Target, the tRNA threonylcarbamoyladenosine biosynthesis protein TsaE from Bacillota: MIKIISNSEKETFDIGVQIGKTLKPNDIVACFGQLGSGKTVLTKGIASAFNINTVNSPTFTLLNEYKGSIDIYHFDAYRITQGDWFSCGFDEYLFNDGICIIEWAENIQDVLPDGAIKVTISECGTGDYNSRQIAIEGATL

Starting nanobody: QVQLQESGGGLVQAGGSLRLSCAASGSSVSKYIVTWYRQAPGKQREWVATMYSSGSTIYASSVEGRFTLSRDNAKNTVYLQMNSLKPEDTAVYYCNLGNRYGRYWGQGTQVTVSS

Here is the predicted structure of the unmutated complex.
Amino acid sequence: MIKIISNSEKETFDIGVQIGKTLKPNDIVACFGQLGSGKTVLTKGIASAFNINTVNSPTFTLLNEYKGSIDIYHFDAYRITQGDWFSCGFDEYLFNDGICIIEWAENIQDVLPDGAIKVTISECGTGDYNSRQIAIEGATL
Amino acid sequence: QVQLQESGGGLVQAGGSLRLSCAASGSSVSKYIVTWYRQAPGKQREWVATMYSSGSTIYASSVEGRFTLSRDNAKNTVYLQMNSLKPEDTAVYYCNLGNRYGRYWGQGTQVTVSS
């Protein structure tokens, strides 16, 4: 497990870039953290490593697909159950030669495949609203 | 190269049982997430049940309590036990193995439940 302190959106984005450089086809990034923690900023950083600069939150679409040097499937699990994950067919995107990035992975954590990279963004507990702890399991930066 | 063979389909009366098999060769089935899907004529493919490499299982609400997944590592096979079958269960059933190295599909096996 790697723990990094981020003091800004720029730093969160840059940590995302570092993560993105480690990713290979069929890798899964599962993002955990509360509303406003920086999950989408982190995702923008990850996607930029693949020359994708058009990332938007998939809150309403549940899934956005971005074409780049490797395709990225970007999910928002905020409004879905584990059953919905399967009934929507989202499990079929796993292991299909793209990279999957899942925001709000808390809602599907018990059905994540082994080997998913888990990224948790949390407050530092100091009252500094710009600081976050970013914990990374399953990747080495 | 991983290959899959589904078997065990057939014609059965409502209320009956069938056991489907998904036999793998070329790699151990325990290294994969194993998922059963089904597709009725004119309908989209529907998720049925999933077994993780850990042995943990999850089922679609339409089959929960009636269908049971099991795995026999010595035979390199995953089974779908289907009890209390209904005409709505009529479909071609497909086994899928997936992990970070790829996804593999079988050819499907027909299940027909008559009233």

The site on TsaE combined helical residues (Gln82, Gly83, Phe86, Asp91, Glu92) with loop residues (Asn26, Asp27, Leu94, Phe95, Asp110 to Pro113), offering both hydrophobic surface and acidic groups. Numbering runs sequentially along each chain and follows no antibody scheme. All structures and binding effects here were computed, and none was measured.

In the starting model, the nanobody's framework supplied Tyr37, hydrogen-bonded to target Asp91, Arg45, salt-bridged to target Glu92, and Trp47, resting on target Phe86. CDR1 and CDR2 lay along the target's hydrophobic residues, while CDR3 reached toward its Asn26 and Phe95. Each mutant was compared with the working design, the best one up to that point. All mutations were in the nanobody.

The first mutant, Arg100Val with Gly102Val in CDR3, was strongly disfavored by the calculation. Arg100 had made a backbone hydrogen bond to target Asn26 and a salt bridge to Asp27, while Gly102 only grazed target Asn26 and Phe95. The mutant could not be placed reliably. Two β-branched residues may have restricted the loop's shape, but their effects could not be separated.

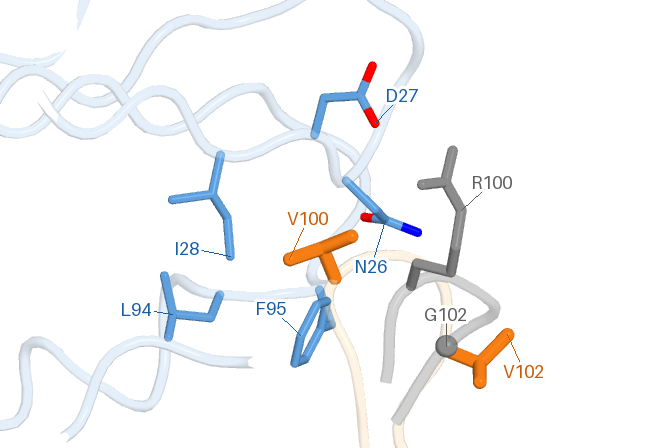
Arg100Val and Gly102Val laid onto the earlier pose near target Asn26, Asp27 and Phe95, with old side chains gray, new ones orange and target residues blue. Each close-up shows one of several predicted models, with close polar atoms joined by dashes; only those that persist from model to model count as bonds in the text.

Thr50Trp in CDR2 plus Gly98Leu in CDR3 gave a much poorer predicted binder. The original residues had been in slight contact with target Phe86 and Phe95, respectively, and the mutant had no dependable binding mode. Both replacements added considerable bulk, so crowding at either position was plausible.

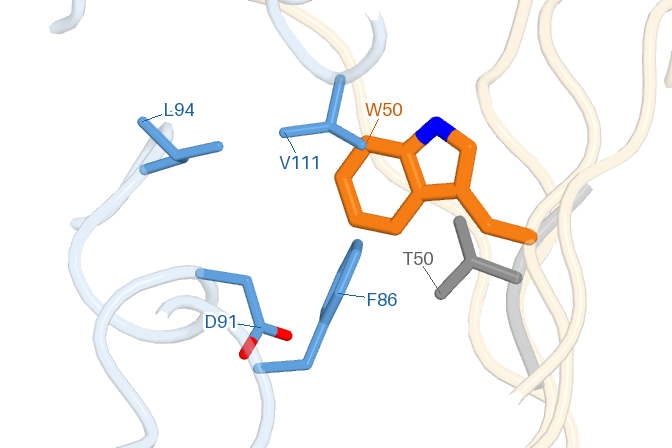
Thr50Trp with target Phe86, Asp91, Leu94 and Val111.

Combining Ile33Val in CDR1, Tyr52Ile in CDR2 and Arg100Tyr left the score essentially unchanged. Val33 kept target Pro113 but no longer reached Phe95. Ile52 still leaned on target Val111, though it had no hydroxyl to bond to that residue's backbone. Tyr100 kept the backbone bond to target Asn26 and exchanged the Asp27 salt bridge for packing against Ile28, Phe95 and Pro113 to Gly115, plus hydrogen bonds to the backbone from Asp114 to Ala116. Gains and losses may have cancelled, and the starting sequence remained the working design.

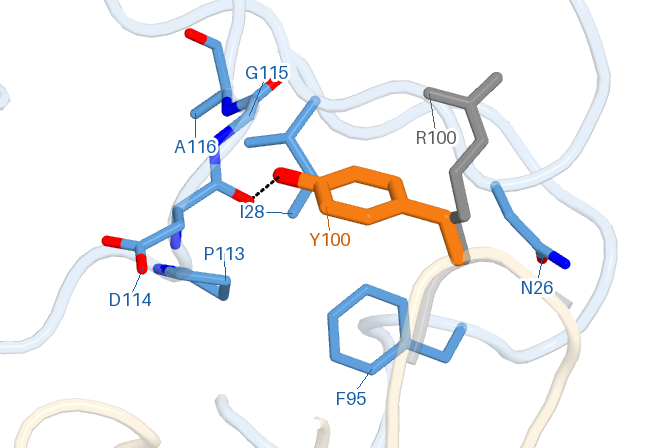
Arg100Tyr with target Asn26, Ile28, Phe95 and Pro113 to Ala116.

Arg103Phe, alone in CDR3, was far inferior by the score. The arginine had donated hydrogen bonds to the backbone of target Asp91 and Leu94 while lying against Phe95. With phenylalanine, no trustworthy complex emerged. An aromatic ring can offer packing but cannot donate to backbone carbonyls, which probably mattered here.

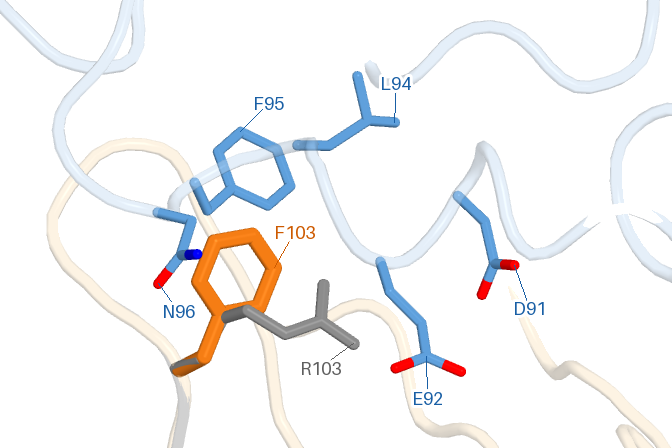
Arg103Phe laid onto the earlier pose, with target Asp91, Glu92, Leu94 and Phe95.

The calculation heavily disfavored the CDR3 triple mutant Arg100Tyr, Tyr101Phe and Gly102Arg. Arg100 had engaged target Asn26 and Asp27, whereas Tyr101 and Gly102 had only brushed the target, and the new loop's placement was uncertain. Since Tyr100 had been tolerated in another combination, suspicion fell more on its neighbors, especially the replaced glycine.

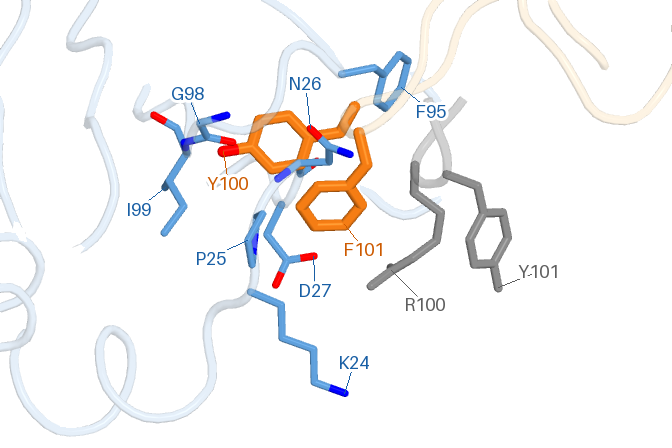
Arg100Tyr and Tyr101Phe laid onto the earlier pose, near target Lys24 to Asp27 and Phe95.

Arg103Ile also made a much poorer predicted binder. No reliable pose remained in place of the one in which arginine bonded to the backbone of target Asp91 and Leu94. With an aliphatic replacement faring like the aromatic one, hydrophobicity seemed no substitute for arginine's reach and polar tip.

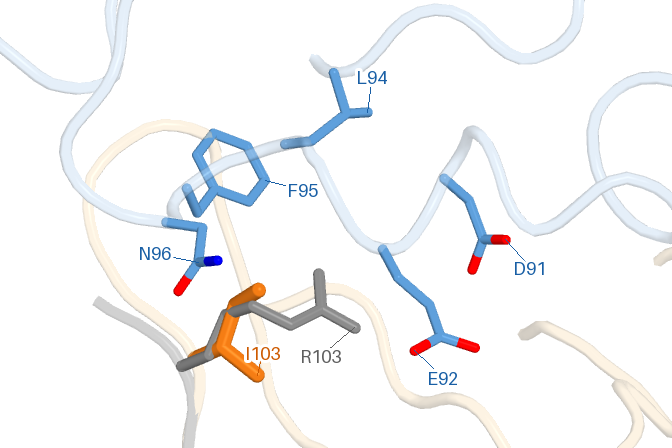
Arg103Ile laid onto the earlier pose, with target Asp91, Glu92, Leu94 and Phe95.

With Asn99Phe in CDR3, the design was markedly inferior by the score. Asn99 had made only marginal contact with target Phe95, and the mutant could not be docked with confidence. So light a contact did not explain the drop, although the asparagine may have helped shape the loop.

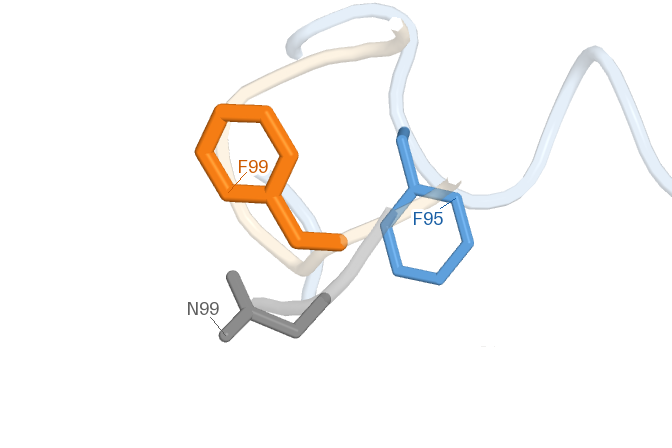
Asn99Phe beside target Phe95.

Ser56Trp in CDR2 was favored by the calculation. Serine had no lasting contact with the target, whereas tryptophan packed against target Val111, which nanobody Tyr52 also touched. The large indole probably covered hydrophobic surface that serine could not reach. As this was the only mutation, the gain belonged to it, and the mutant became the working design.

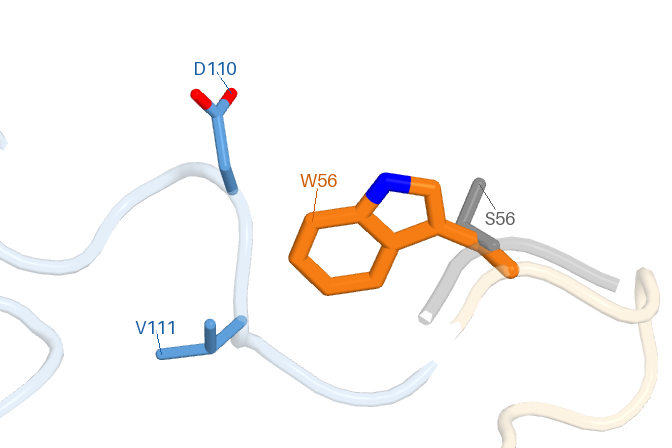
Ser56Trp with target Asp110 and Val111.

On that background, Gly102Glu in CDR3 was a far poorer predicted binder. The glycine had scarcely met target Asn26 and Phe95, yet the glutamate mutant had no credible pose. Valine and arginine here had also appeared in strongly disfavored mutants. Such different side chains suggested a need for glycine's small size or backbone freedom, though only glutamate was tested alone.

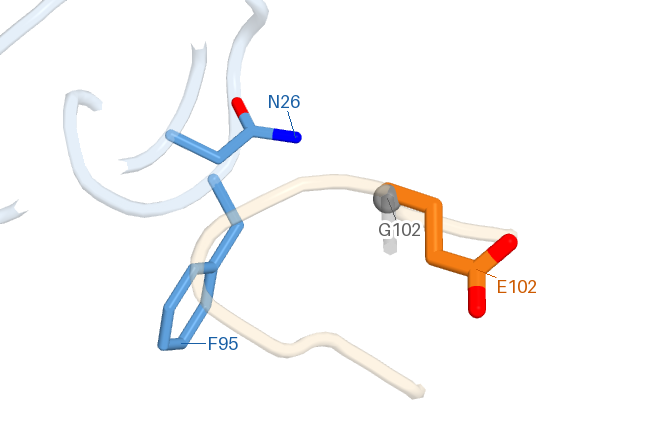
Gly102Glu laid onto the earlier pose, near target Asn26 and Phe95.

Thr35Ser in CDR1 together with Arg100His was sharply disfavored by the calculation. Ser35 gave up threonine's faint contact with target Asp91. His100 kept the backbone bond to target Asn26, the only steady contact Arg100 made in this working design, and nanobody Arg103 gained a backbone-to-backbone hydrogen bond with target Phe95. These modest changes did not account for so large a loss.

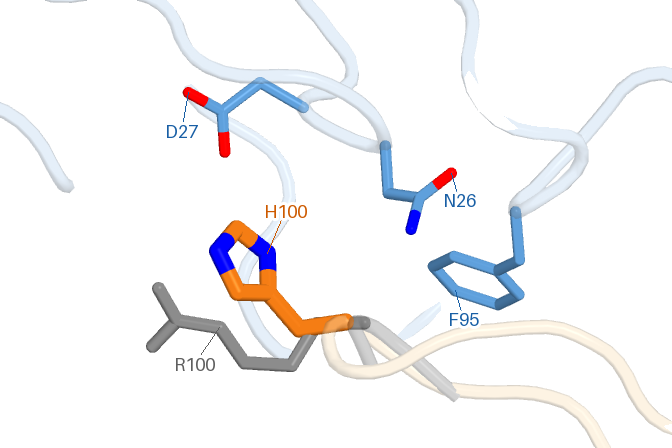
Arg100His with target Asn26, Asp27 and Phe95.

Pairing Asn99Phe with Arg103Ser produced a design far inferior by the score. Asn99 had been at the fringe of target Phe95, while Arg103 had bonded to the backbone of target Asp91 and Leu94 and packed against Glu92 and Phe95. The mutant's position was unresolved. Serine was presumably too short to replace arginine, but Asn99Phe had already been damaging alone, so serine's share was unknown.

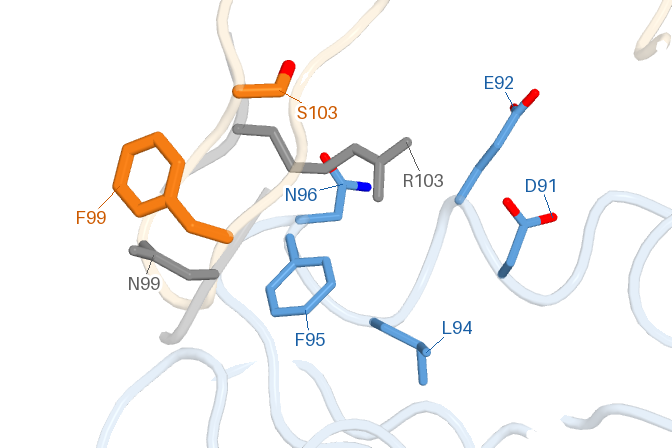
Arg103Ser and Asn99Phe, with target Asp91, Glu92, Leu94 and Phe95.

Ile58Ala in CDR2 with Gly98Asp in CDR3 gave a much poorer predicted binder. Ile58 had rested on target Phe86 and Gly98 had skimmed target Phe95, but no convincing complex was found for the mutant. Alanine probably removed useful packing, and aspartate may have put a charge against an aromatic surface. Either could have been responsible.

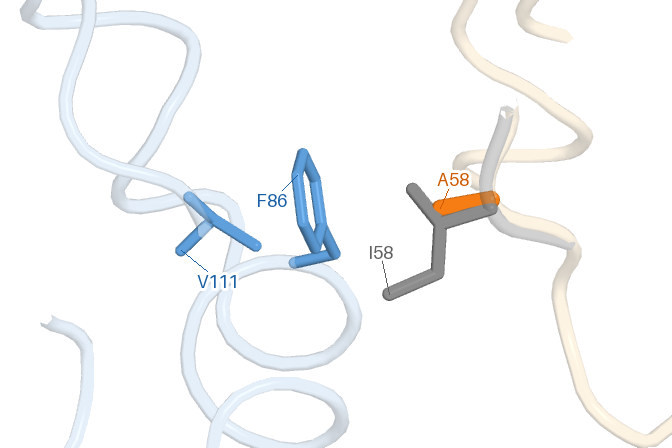
Ile58Ala laid onto the earlier pose, with target Phe86 and Val111.

At the same positions, Ile58Tyr with Gly98Ala was superior by the score. Tyr58 retained target Phe86 and extended to Gln82 and Val111. Ala98 turned glycine's glancing contact into packing against target Phe95, although nanobody Arg103 lost its own packing there. A broad ring and a single methyl group plausibly suited the available spaces, but neither mutation could take sole credit. Both joined Trp56 in the working design.

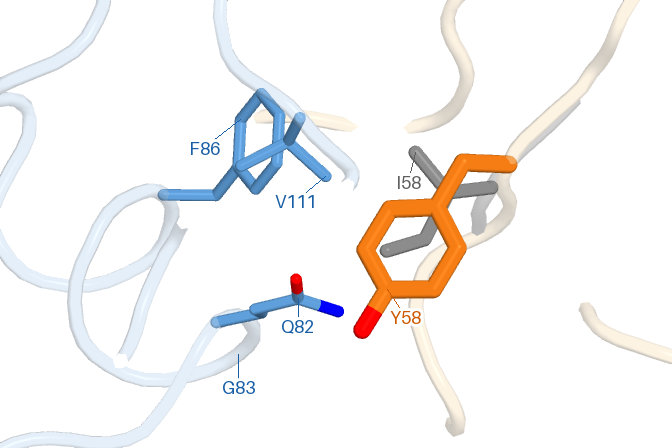
Ile58Tyr with target Gln82, Gly83, Phe86 and Val111.

Tyr58Ser was then strongly disfavored by the calculation. Tyrosine had spanned target Gln82, Phe86 and Val111, and with serine the model no longer settled on a pose. A hydroxyl without the ring was apparently insufficient. Together with the alanine mutant, this pointed to a need for hydrophobic bulk at position 58.

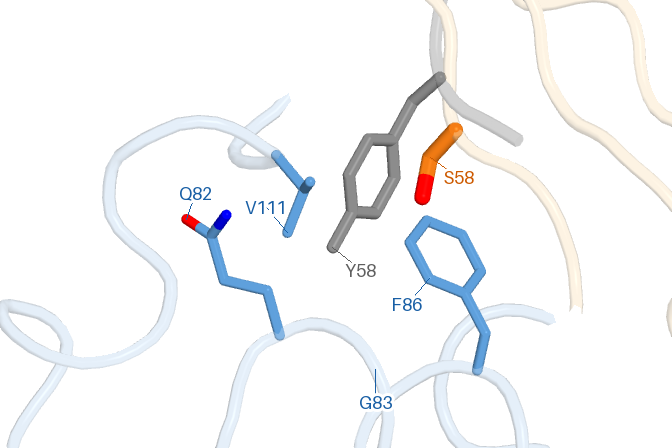
Tyr58Ser with target Gln82, Gly83, Phe86 and Val111.

Ser28Asp in CDR1, Ser53Pro in CDR2 and Tyr101Ser in CDR3 together made a better predicted binder. Position 28 had no steady target contact before or after. Pro53 lost serine's slight contact with target Asp114, and Ser101 grazed target Asn26 much as tyrosine had. Elsewhere, nanobody Arg103 gained a hydrogen bond to the backbone of target Glu92. The mutated residues' own contacts did not explain the gain, which may have come through loop shape. All three mutations were carried forward.

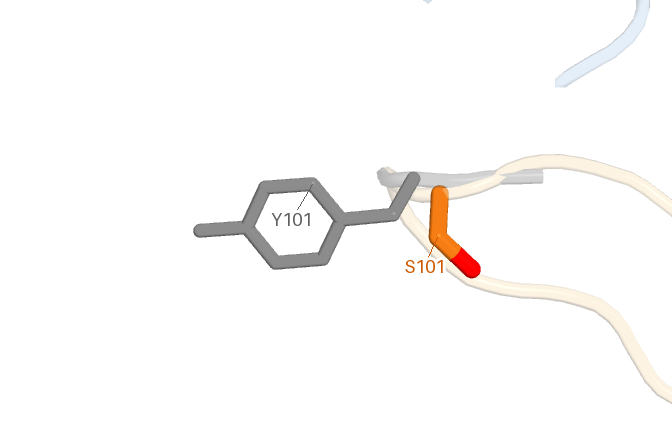
Tyr101Ser, with no target residue close enough to be drawn.

That mutant was the best design overall, carrying Ser28Asp, Ser53Pro, Ser56Trp, Ile58Tyr, Gly98Ala and Tyr101Ser. It was far superior to the start by the score, and its interface was predicted with confidence.

Final nanobody: QVQLQESGGGLVQAGGSLRLSCAASGSDVSKYIVTWYRQAPGKQREWVATMYPSGWTYYASSVEGRFTLSRDNAKNTVYLQMNSLKPEDTAVYYCNLANRSGRYWGQGTQVTVSS

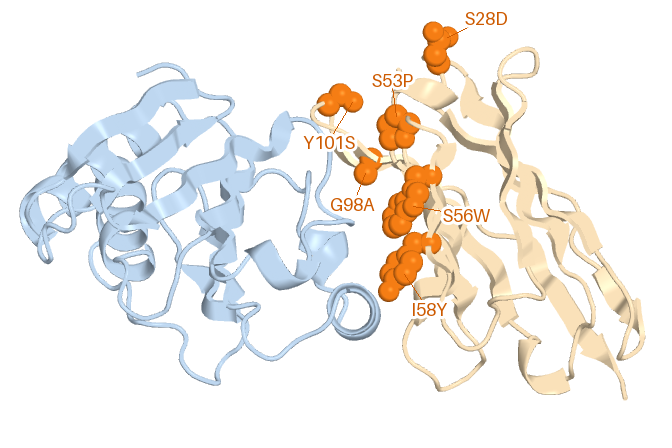
The whole final complex, with the target pale blue, the nanobody pale orange and side chains that differ from the start as orange spheres.

Overall, the predictions favored large aromatic side chains over the target's Phe86 and Val111. Nanobody Trp47 lay on Phe86, Tyr52 and Trp56 lay on Val111, and Tyr58 bridged the two, also bonding to the backbone of target Gly83 in the final model. Near target Phe95 they favored small residues, with alanine at nanobody position 98 and glycine at 102.

The polar part of the site appeared to want long hydrogen-bond donors, above all nanobody Arg103, which finally bonded to the backbone of target Asp91, Glu92 and Leu94 and again packed against Phe95. Framework Tyr37 and Arg45 met the same acidic residues, though neither was varied. Nanobody Arg100 ended with its salt bridge to target Asp27, but tyrosine was tolerated there in one combination.

The predictions argued most directly against a hydrophobic replacement for Arg103, serine at 58, phenylalanine at 99 and glutamate at 102. Tryptophan at 50 and leucine or aspartate at 98 were also suspect, although they were seen only alongside other mutations.